# Side-chain changes in a nanobody against UPF0125 protein AU255_11365

The target was the bacterial UPF0125 protein AU255_11365.

Target sequence: MQELLLNIEVAYARSDKQLIIPLQVTESCTVEQAIELSGIIGQFPEIDLAVNKVGIFSQVCLLSARLQENDRVEIYRSLVIDPMEARRQRAAKQSR

Starting nanobody, numbered sequentially along its chain: EVQLVESGGGLVQAGGSLRLSCVASGITIRNAPLAWYRQPPGNERDWVATITGKMAIYADSVKGRFTVSRDNAKNTLYLQMNSLEPEDTATYYCWDPGRNIWGQGTLVTVSS

Computed backbone of the complex, before any changes:
């Protein structure tokens, strides 16, 4: 029994450029694997999945999340990382 | 069991060409999304090209020089590499992300 192919998109936007890459993936493909298949990281070397948050239709998700037909995987810019969250994380480590 | 096996690597002078093969067994690769990655010595794996359906996409560093294709009758993915340069020296891997299976790799060395 062959797996069905899902039609999805992988998207990244900067202030000066955005790219939406259509892909077909299998049902077992994760968000992370779809991003790797798309090659979008090679086109935007600033992307780092340990830093950039990702989501589906503007809802943040895990890299391990599964996909559904017509999902759009979005990679959010790291330049808008919340500085207050970074400070809270450092403070939490130091206080304990 | 599912395997991907790369072959066709070797030593080639700059400006030369090689064609790599990735033979799949235990699965059919018809229409499956597949990718080529490469790992230069001492560096991390870099994406080279992806084929999904009938479309292929390429890293900027290889566009116009490399062509990915598949032969469904032979269950084989190809990477045609032309105008090779020393910076293309790497171990080349094929990858099936749906099953998260990598081949063992084939070494390409490009000398000046």
């Amino acid at each position: 029994m062959q797996e069905l192919l899902l039609n999805i998109e992988v998207a990244y936007a900067r202030s000066d450029k955005q790219l939406i890459i259509p892909l077909q993936v299998t049902e077992s493909c994760t968000v992370e694997q779809a991003i790797e298949l798309s090659g979008i990281i090679g086109q935007f070397p600033e992307i780092d999945l340990a830093v950039n948050k990702v989501g589906i239709f503007s809802q943040v998700c895990l890299l391990s999340a599964r996909l559904q037909e017509n999902d759009r995987v979005e990679i959010y810019r790291s330049l808008v990382i919340d500085p207050m969250e970074a400070r809270r994380q450092r403070a939490a480590k130091q206080s304990r | 069991e599912v395997q991907l096996v790369e072959s066709g690597g070797g030593l080639v002078q700059a400006g030369g060409s090689l064609r790599l093969s990735c033979v799949a067994s235990g699965i059919t690769i018809r229409n499956a999304p597949l990718a080529w990655y490469r790992q230069p010595p001492g560096n991390e794996r870099d994406w080279v090209a992806t084929i999904t359906g009938k479309m292929a996409i390429y890293a900027d560093s290889v566009k116009g020089r490399f062509t990915v294709s598949r032969d469904n009758a032979k269950n084989t993915l190809y990477l045609q590499m032309n105008s090779l340069e020393p910076e293309d020296t790497a171990t080349y891997y094929c990858w099936d992300p749906g099953r998260n299976i990598w081949g063992q790799g084939t070494l390409v060395t490009v000398s000046s």

All structures and binding effects described here came from calculation, and none was measured in an experiment.

## 1. Positions 57 and 95

Changing I57→M in CDR2 and W95→Q in CDR3 gave a predicted loss relative to the starting nanobody. The binder's I57 had rested against the target's S38, and its W95 against the helical Q33 and E36. The variant could not be placed reliably, so the start remained the working design. Losing the broad indole surface may have mattered, but the changes were not separated.

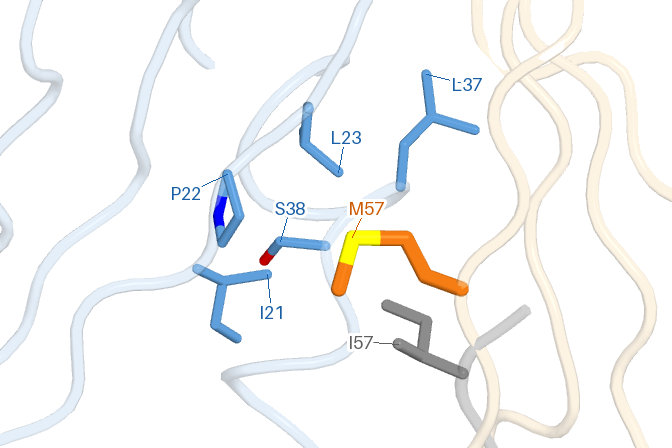
I57→M near the target's I21, L23 and S38, with the old side chain in gray, the new one in orange and target residues in blue. Throughout, dashed lines are the polar contacts of just the one model drawn; a bond that most other predictions lack is treated as absent in the text.

## 2. Positions 34 and 53

With L34→I in CDR1 and G53→Q in CDR2, the nanobody was less likely to bind, by the model. The original residues had only grazed the target, leucine at L37 and glycine at Q24, yet no dependable complex emerged after their replacement. Such light contacts offered little explanation, and neither change was kept.

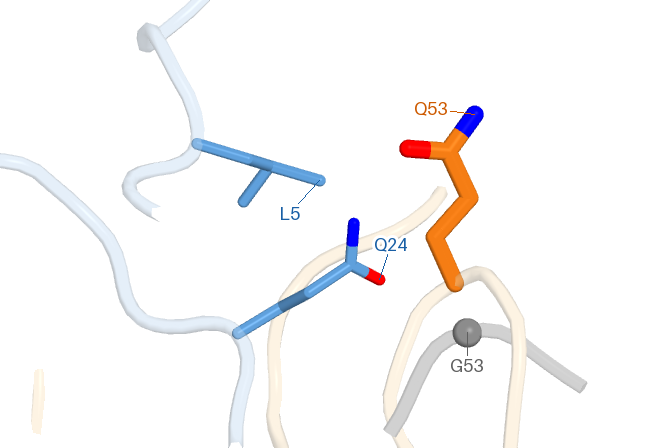
G53→Q beside the target's L5 and Q24.

## 3. Positions 57 and 97

The pairing of I57→L in CDR2 with P97→G in CDR3 produced a large predicted gain. Leucine preserved the contact with the target's S38 and also reached the hydrophobic I21. Proline had lain against the target's L37 and hydrogen-bonded through its backbone to Q33, whereas glycine only brushed these residues and C29.

Elsewhere, the binder's R30, N31 and M55 gained contacts with the target's Q2, L5 and L23, respectively, while its P33 left the target's V25. A more flexible CDR3 and a differently branched side chain at 57 may have let the nanobody settle more closely, though neither change could be credited alone. Both entered the working design.

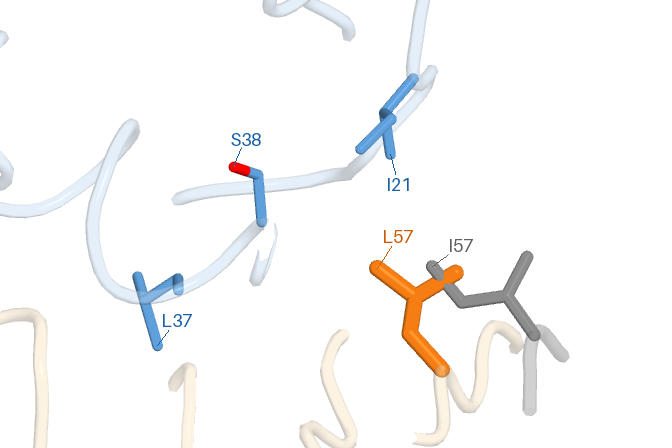
I57→L among the target's I21, L37 and S38.

## 4. Positions 57 and 95

The calculation strongly disfavored L57→H combined with W95→F. Histidine still met the target's I21 and added contact with P22, including a hydrogen bond to its backbone, but lost S38. Tryptophan had spanned the target's Q33, E36 and L37, while the smaller phenylalanine covered only L37. The new bond apparently could not offset the reduced coverage, and the pair was dropped.

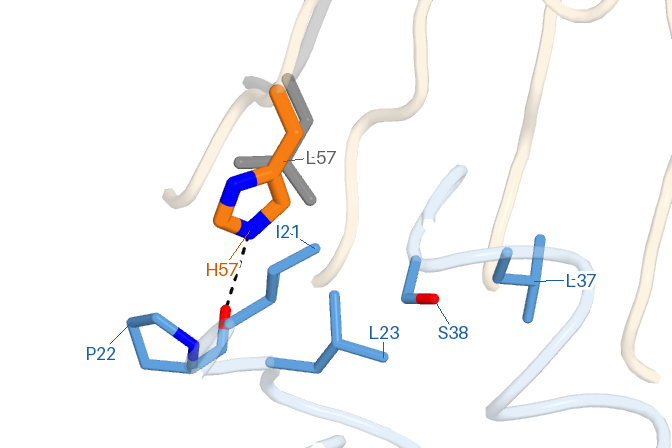
L57→H near the target's I21, P22 and S38.

## 5. Position 98

G98→Y, in CDR3, was predicted to diminish binding sharply. The glycine backbone had formed a hydrogen bond with the target's S28, and with tyrosine the model found no trustworthy arrangement. A bulky ring probably could not fit where the main chain approached the target so closely. Glycine was retained.

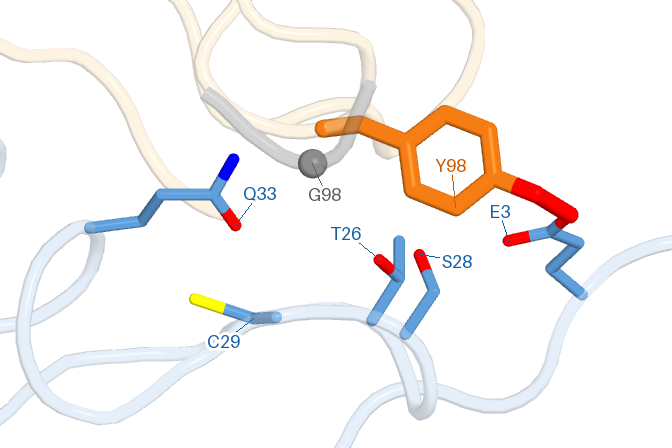
G98→Y near the target's T26, S28, C29 and Q33.

## 6. Position 53

A large predicted loss followed G53→N in CDR2. Glycine had made only glancing contact with the target's L5 and Q24, but the asparagine variant could not be docked with confidence and was discarded. Together with step 2, this suggested that the turn needed either the small size of glycine or its backbone freedom.

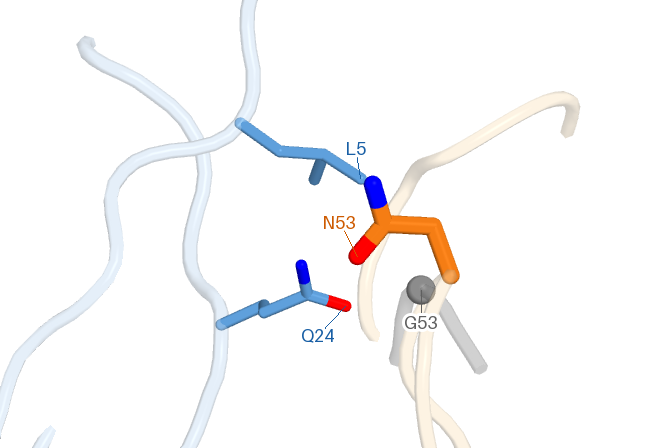
G53→N, superimposed on the earlier design's pose, beside the target's L5 and Q24.

## 7. Positions 31 and 98

Combining N31→H in CDR1 with G98→Y left the nanobody much less likely to bind, by the model. The asparagine had lain against the target's L5 and the glycine had bonded to S28; the variant's position was uncertain, and it was set aside. Since tyrosine alone had done as much in step 5, histidine's effect could not be judged.

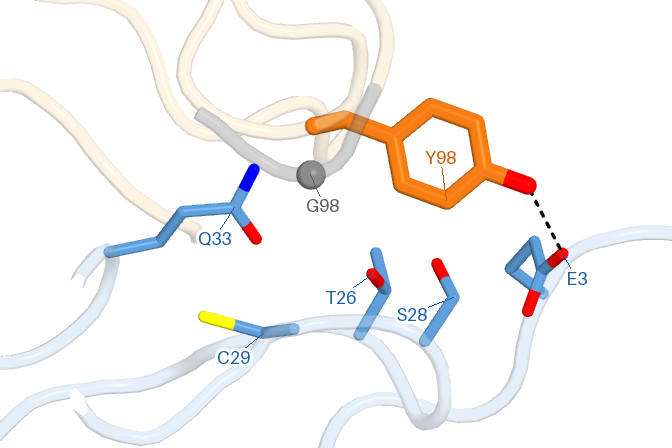
G98→Y with the target's E3, T26, S28 and Q33.

## 8. Positions 98 and 99

The adjacent CDR3 changes G98→A and R99→S were disfavored by the calculation. Alanine gave up the backbone hydrogen bond to the target's S28, leaving only faint contact with T26, S28, C29 and Q33. Arginine had skimmed the target's M1, while the shorter serine made no consistent contact. The loop seemed to have loosened its hold, and both original residues stayed.

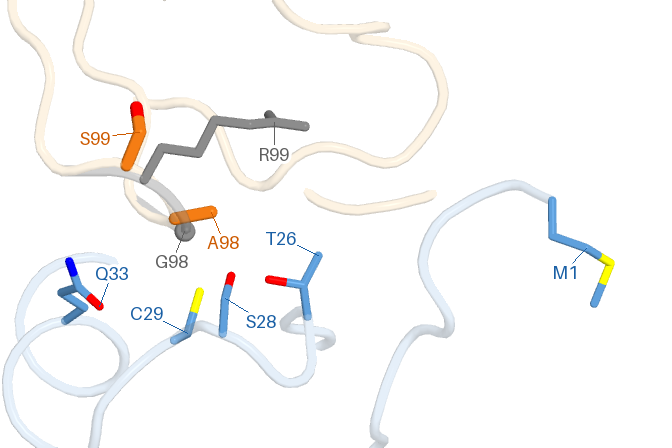
G98→A and R99→S near the target's M1, T26, S28 and Q33.

## 9. Position 98

On its own, G98→S brought a predicted loss. Serine leaned against the target's T26, but the backbone bond to S28 disappeared. Even a small polar side chain evidently could not substitute for that interaction, so the working design kept glycine.

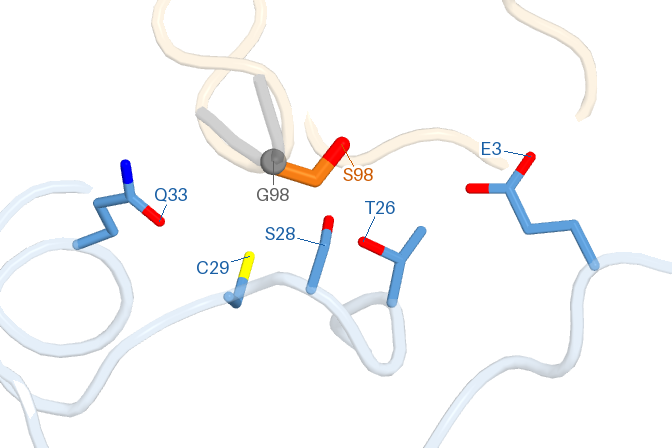
G98→S beside the target's T26, S28 and C29.

## 10. Positions 28 and 52

T28→V in CDR1 and T52→Q in CDR2 were together predicted to diminish binding greatly. The binder's T28 had been peripheral, just reaching the target's M1. Its T52, by contrast, had sat against the strand residues L23 and Q24 and hydrogen-bonded to the Q24 backbone. No credible complex was obtained, and the pair was rejected. The longer glutamine was the likelier cause, although it was not tested alone.

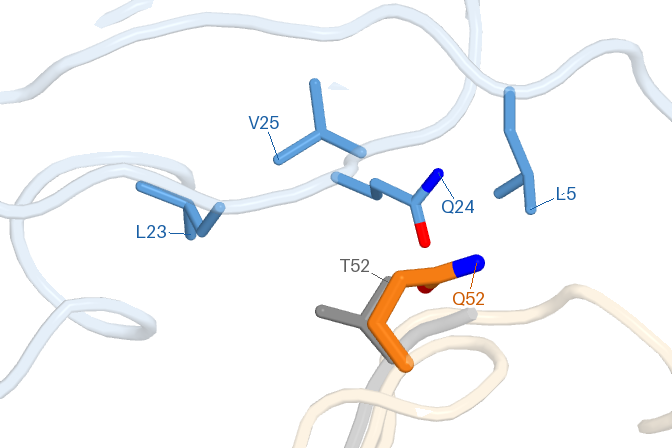
T52→Q, overlaid on the earlier design's pose, near the target's L23, Q24 and V25.

## 11. Positions 57 and 98

The reversion L57→I, made with G98→K, gave a large predicted loss and was not adopted. Leucine had bridged the target's I21 and S38, and glycine had bonded to S28; without them the binding arrangement was unresolved. Isoleucine had been accommodated in the starting design, so suspicion fell mainly on the long, charged lysine.

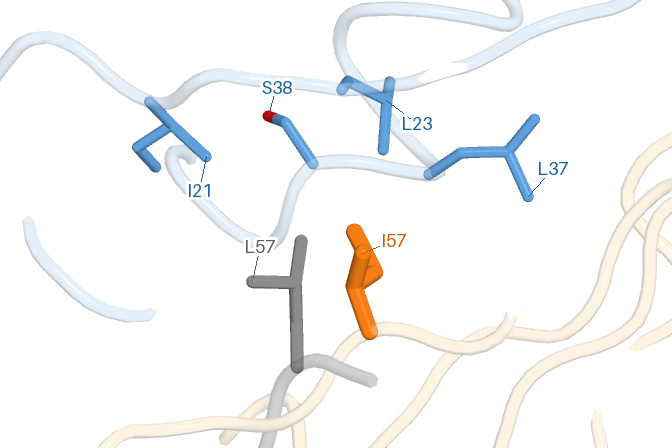
L57→I among the target's I21, L23, L37 and S38.

## 12. Position 30

After R30→Y in CDR1, the nanobody was less likely to bind, by the model. Both side chains lay against the target's Q2, so the contacts did not explain the difference. Arginine remained in the working design.

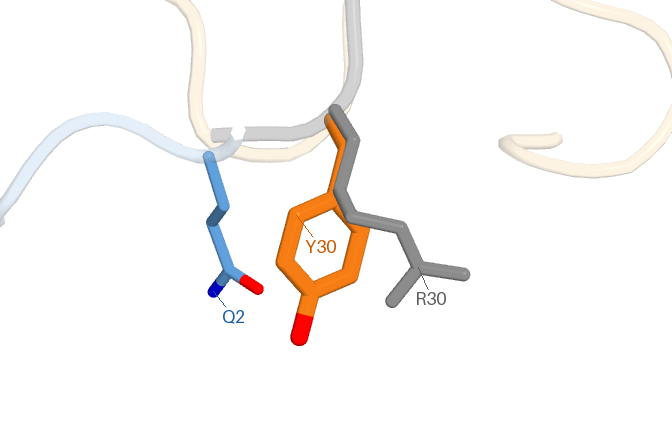
R30→Y next to the target's Q2.

## 13. Position 98

The calculation disfavored G98→A as a single change. The residue's backbone now hydrogen-bonded to the target's Q33 instead of S28, suggesting that a methyl group was enough to shift the loop. Alanine was not kept, and the comparison showed that step 8 had not needed the serine at 99 to produce a predicted loss.

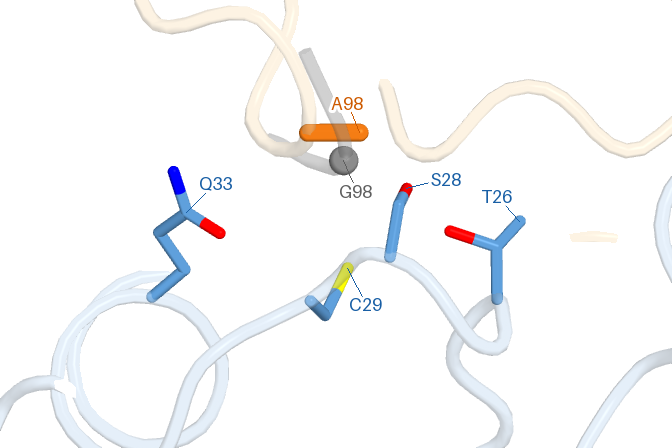
G98→A near the target's S28, C29 and Q33.

## 14. Positions 34 and 98

Introducing L34→V and G98→V was predicted to diminish binding. Binder position 34 stayed in marginal contact with the target's L37. Valine at 98 pressed against the target's S28 and C29, but its backbone bond switched from S28 to Q33. The binder also lost the contacts of its P33 and W95 with the target's T26 and Q33, and the backbone bond from its K54 to the target's Q24. Added local contact thus appeared to come at a wider cost, and neither change was retained.

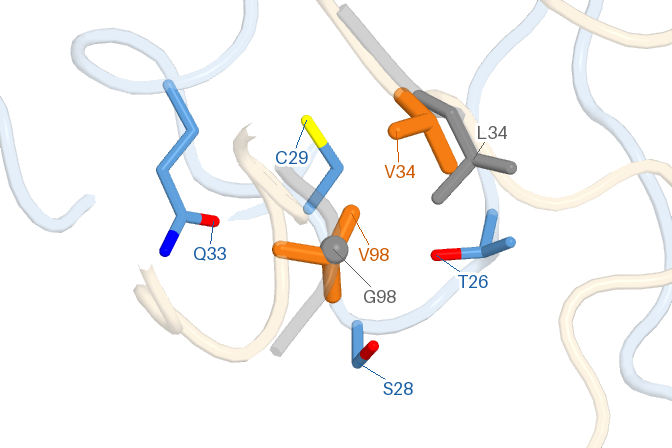
G98→V, made with L34→V, near the target's T26, S28, C29 and Q33.

## 15. Position 31

N31→G resulted in a predicted loss. Asparagine had rested on the target's L5, whereas glycine only skirted L5 and T26, and the binder's K54 again lost its backbone bond to the target's Q24. The side chain may have helped steady the neighboring loops, and it was preserved.

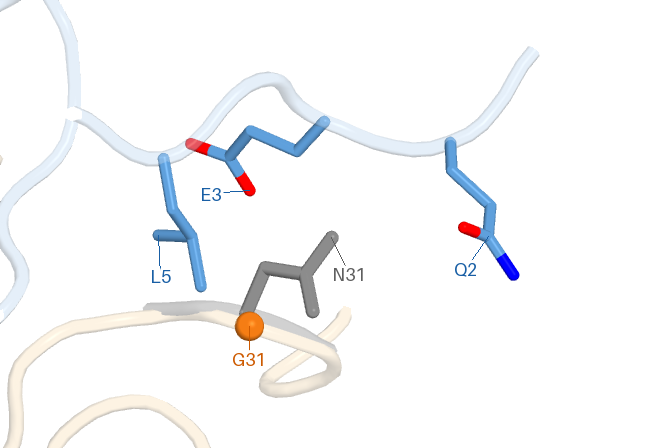
N31→G beside the target's Q2, E3 and L5.

## 16. Positions 33 and 52

With P33→I in CDR1 and T52→Y in CDR2, the nanobody was far less likely to bind, by the model. Proline had nestled against the target's T26, C29 and L37, while threonine had bonded to the backbone of Q24. The variant had no reliable placement, plausibly because larger side chains crowded these closely fitted positions. The working design was unchanged.

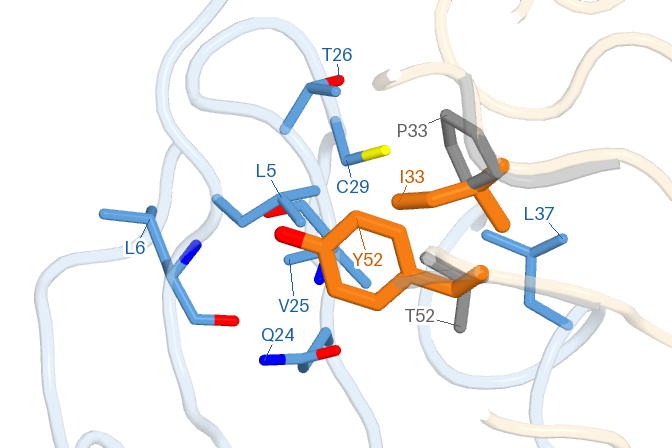
P33→I and T52→Y, superimposed on the earlier design's pose, near the target's Q24, T26, C29 and L37.

## 17. Positions 97 and 100

The CDR3 changes G97→P and N100→D were disfavored by the calculation. Proline recovered its backbone bond to the target's Q33 and lay against Q33 and L37, while aspartate lost asparagine's slight contact with Q33. The binder's R30, N31 and W95 also came away from the target's Q2, L5 and Q33, respectively. This partial reversal of step 3 suggested that glycine at 97 helped the overall fit, though the added negative charge could also have contributed. Both changes were discarded.

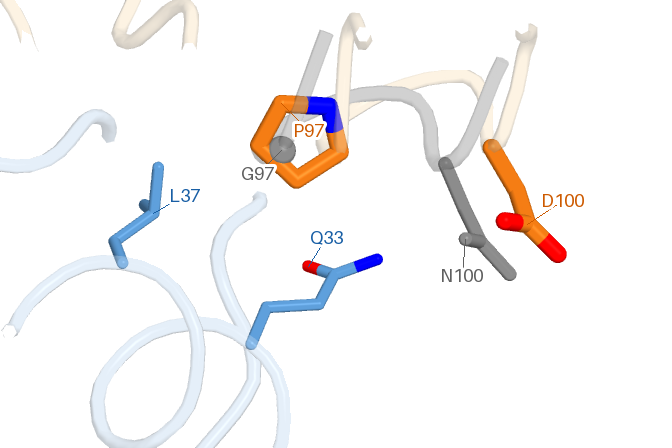
G97→P and N100→D beside the target's Q33 and L37.

## 18. Position 33

P33→S was predicted to boost binding substantially. Proline had contacted the target's T26, C29 and L37. Serine kept L37, met L23, and hydrogen-bonded to the backbone of Q24 through both its main chain and its side chain. Unlike proline, serine has a backbone NH as well as a hydroxyl, which probably suited it to the exposed edge of this strand.

The surrounding interface also shifted. The binder's A32 and W47 gained contacts with the target's L5 and G42, and its T52 bonded to the backbone of the target's P22. The binder's R30, N31 and T50 lost their close contacts with the target's Q2, L5 and L37, respectively. Serine was carried into the working design.

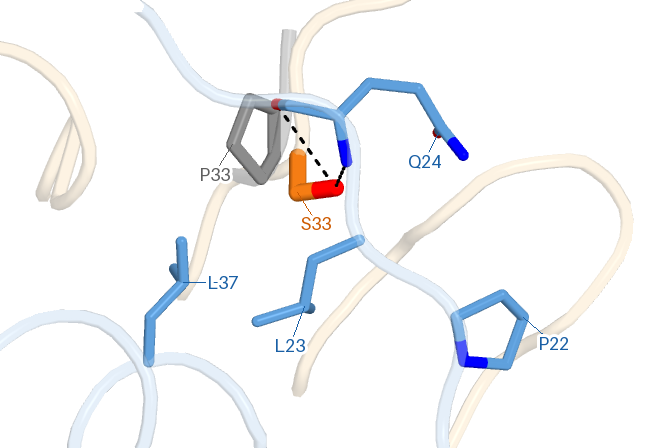
P33→S, with the old binder overlaid on the new pose, near the target's P22, L23, Q24 and L37.

## 19. Positions 33 and 52

Making S33→K together with T52→D caused a large predicted loss. Serine and threonine had bonded to the target's backbone at Q24 and P22, respectively, and both had lain against L23. The charged pair yielded no convincing complex and was not kept. Burying charges beside this partly hydrophobic strand was probably costly, although the individual effects were unknown.

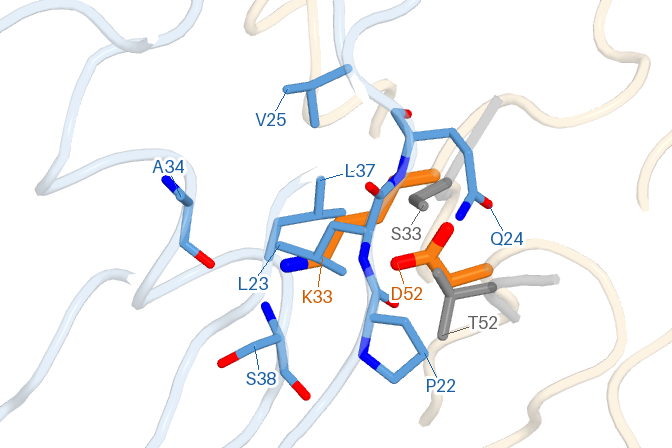
S33→K and T52→D, laid over the earlier design's pose, near the target's P22, L23, Q24 and L37.

## The resulting design and the target's preferences

The best design overall came from step 18 and carried P33→S, I57→L and P97→G. Its interface was modelled with confidence, and it showed a large predicted gain over the start.

Final sequence: EVQLVESGGGLVQAGGSLRLSCVASGITIRNASLAWYRQPPGNERDWVATITGKMALYADSVKGRFTVSRDNAKNTLYLQMNSLEPEDTATYYCWDGGRNIWGQGTLVTVSS

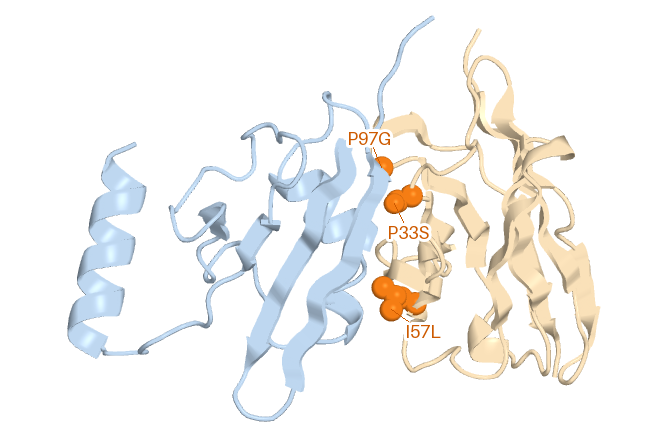
The whole final complex, with the target in pale blue, the binder in pale orange and the side chains that differ from the start as orange spheres.

Along the target's strand from I21 to Q24, the predictions favored small residues able to hydrogen-bond to the backbone: the binder's S33, T52 and G53. The binder's hydrophobic M55 and L57 covered the target's P22 and I21, while its A32 met the target's L5.

On the helical surface, the favored designs kept broad aromatic side chains, with the binder's W95 across the target's Q33, E36 and L37, and its W47 against G39, G42 and Q43. The binder's Y37 and T50 bonded to the target's backbone at E36 and L37, and its Y58 backbone to the target's Q43. Of these binder positions, only 95 was varied, always with another change.

At the target's loop from T26 to C29, the predictions favored a glycine-rich CDR3. The binder's G98 hydrogen-bonded to the target's T26, S28 and C29, flanked by a flexible G97 and by R99, which formed a salt bridge with the target's E3. The binder's N100 lay against the target's Q33.

The clearest thing to avoid was a side chain at binder position 53 or 98, where every replacement tried gave a predicted loss. Bulky or charged residues at 33 and 52, smaller residues at 95 and a return to proline at 97 were also disfavored, though only in paired changes.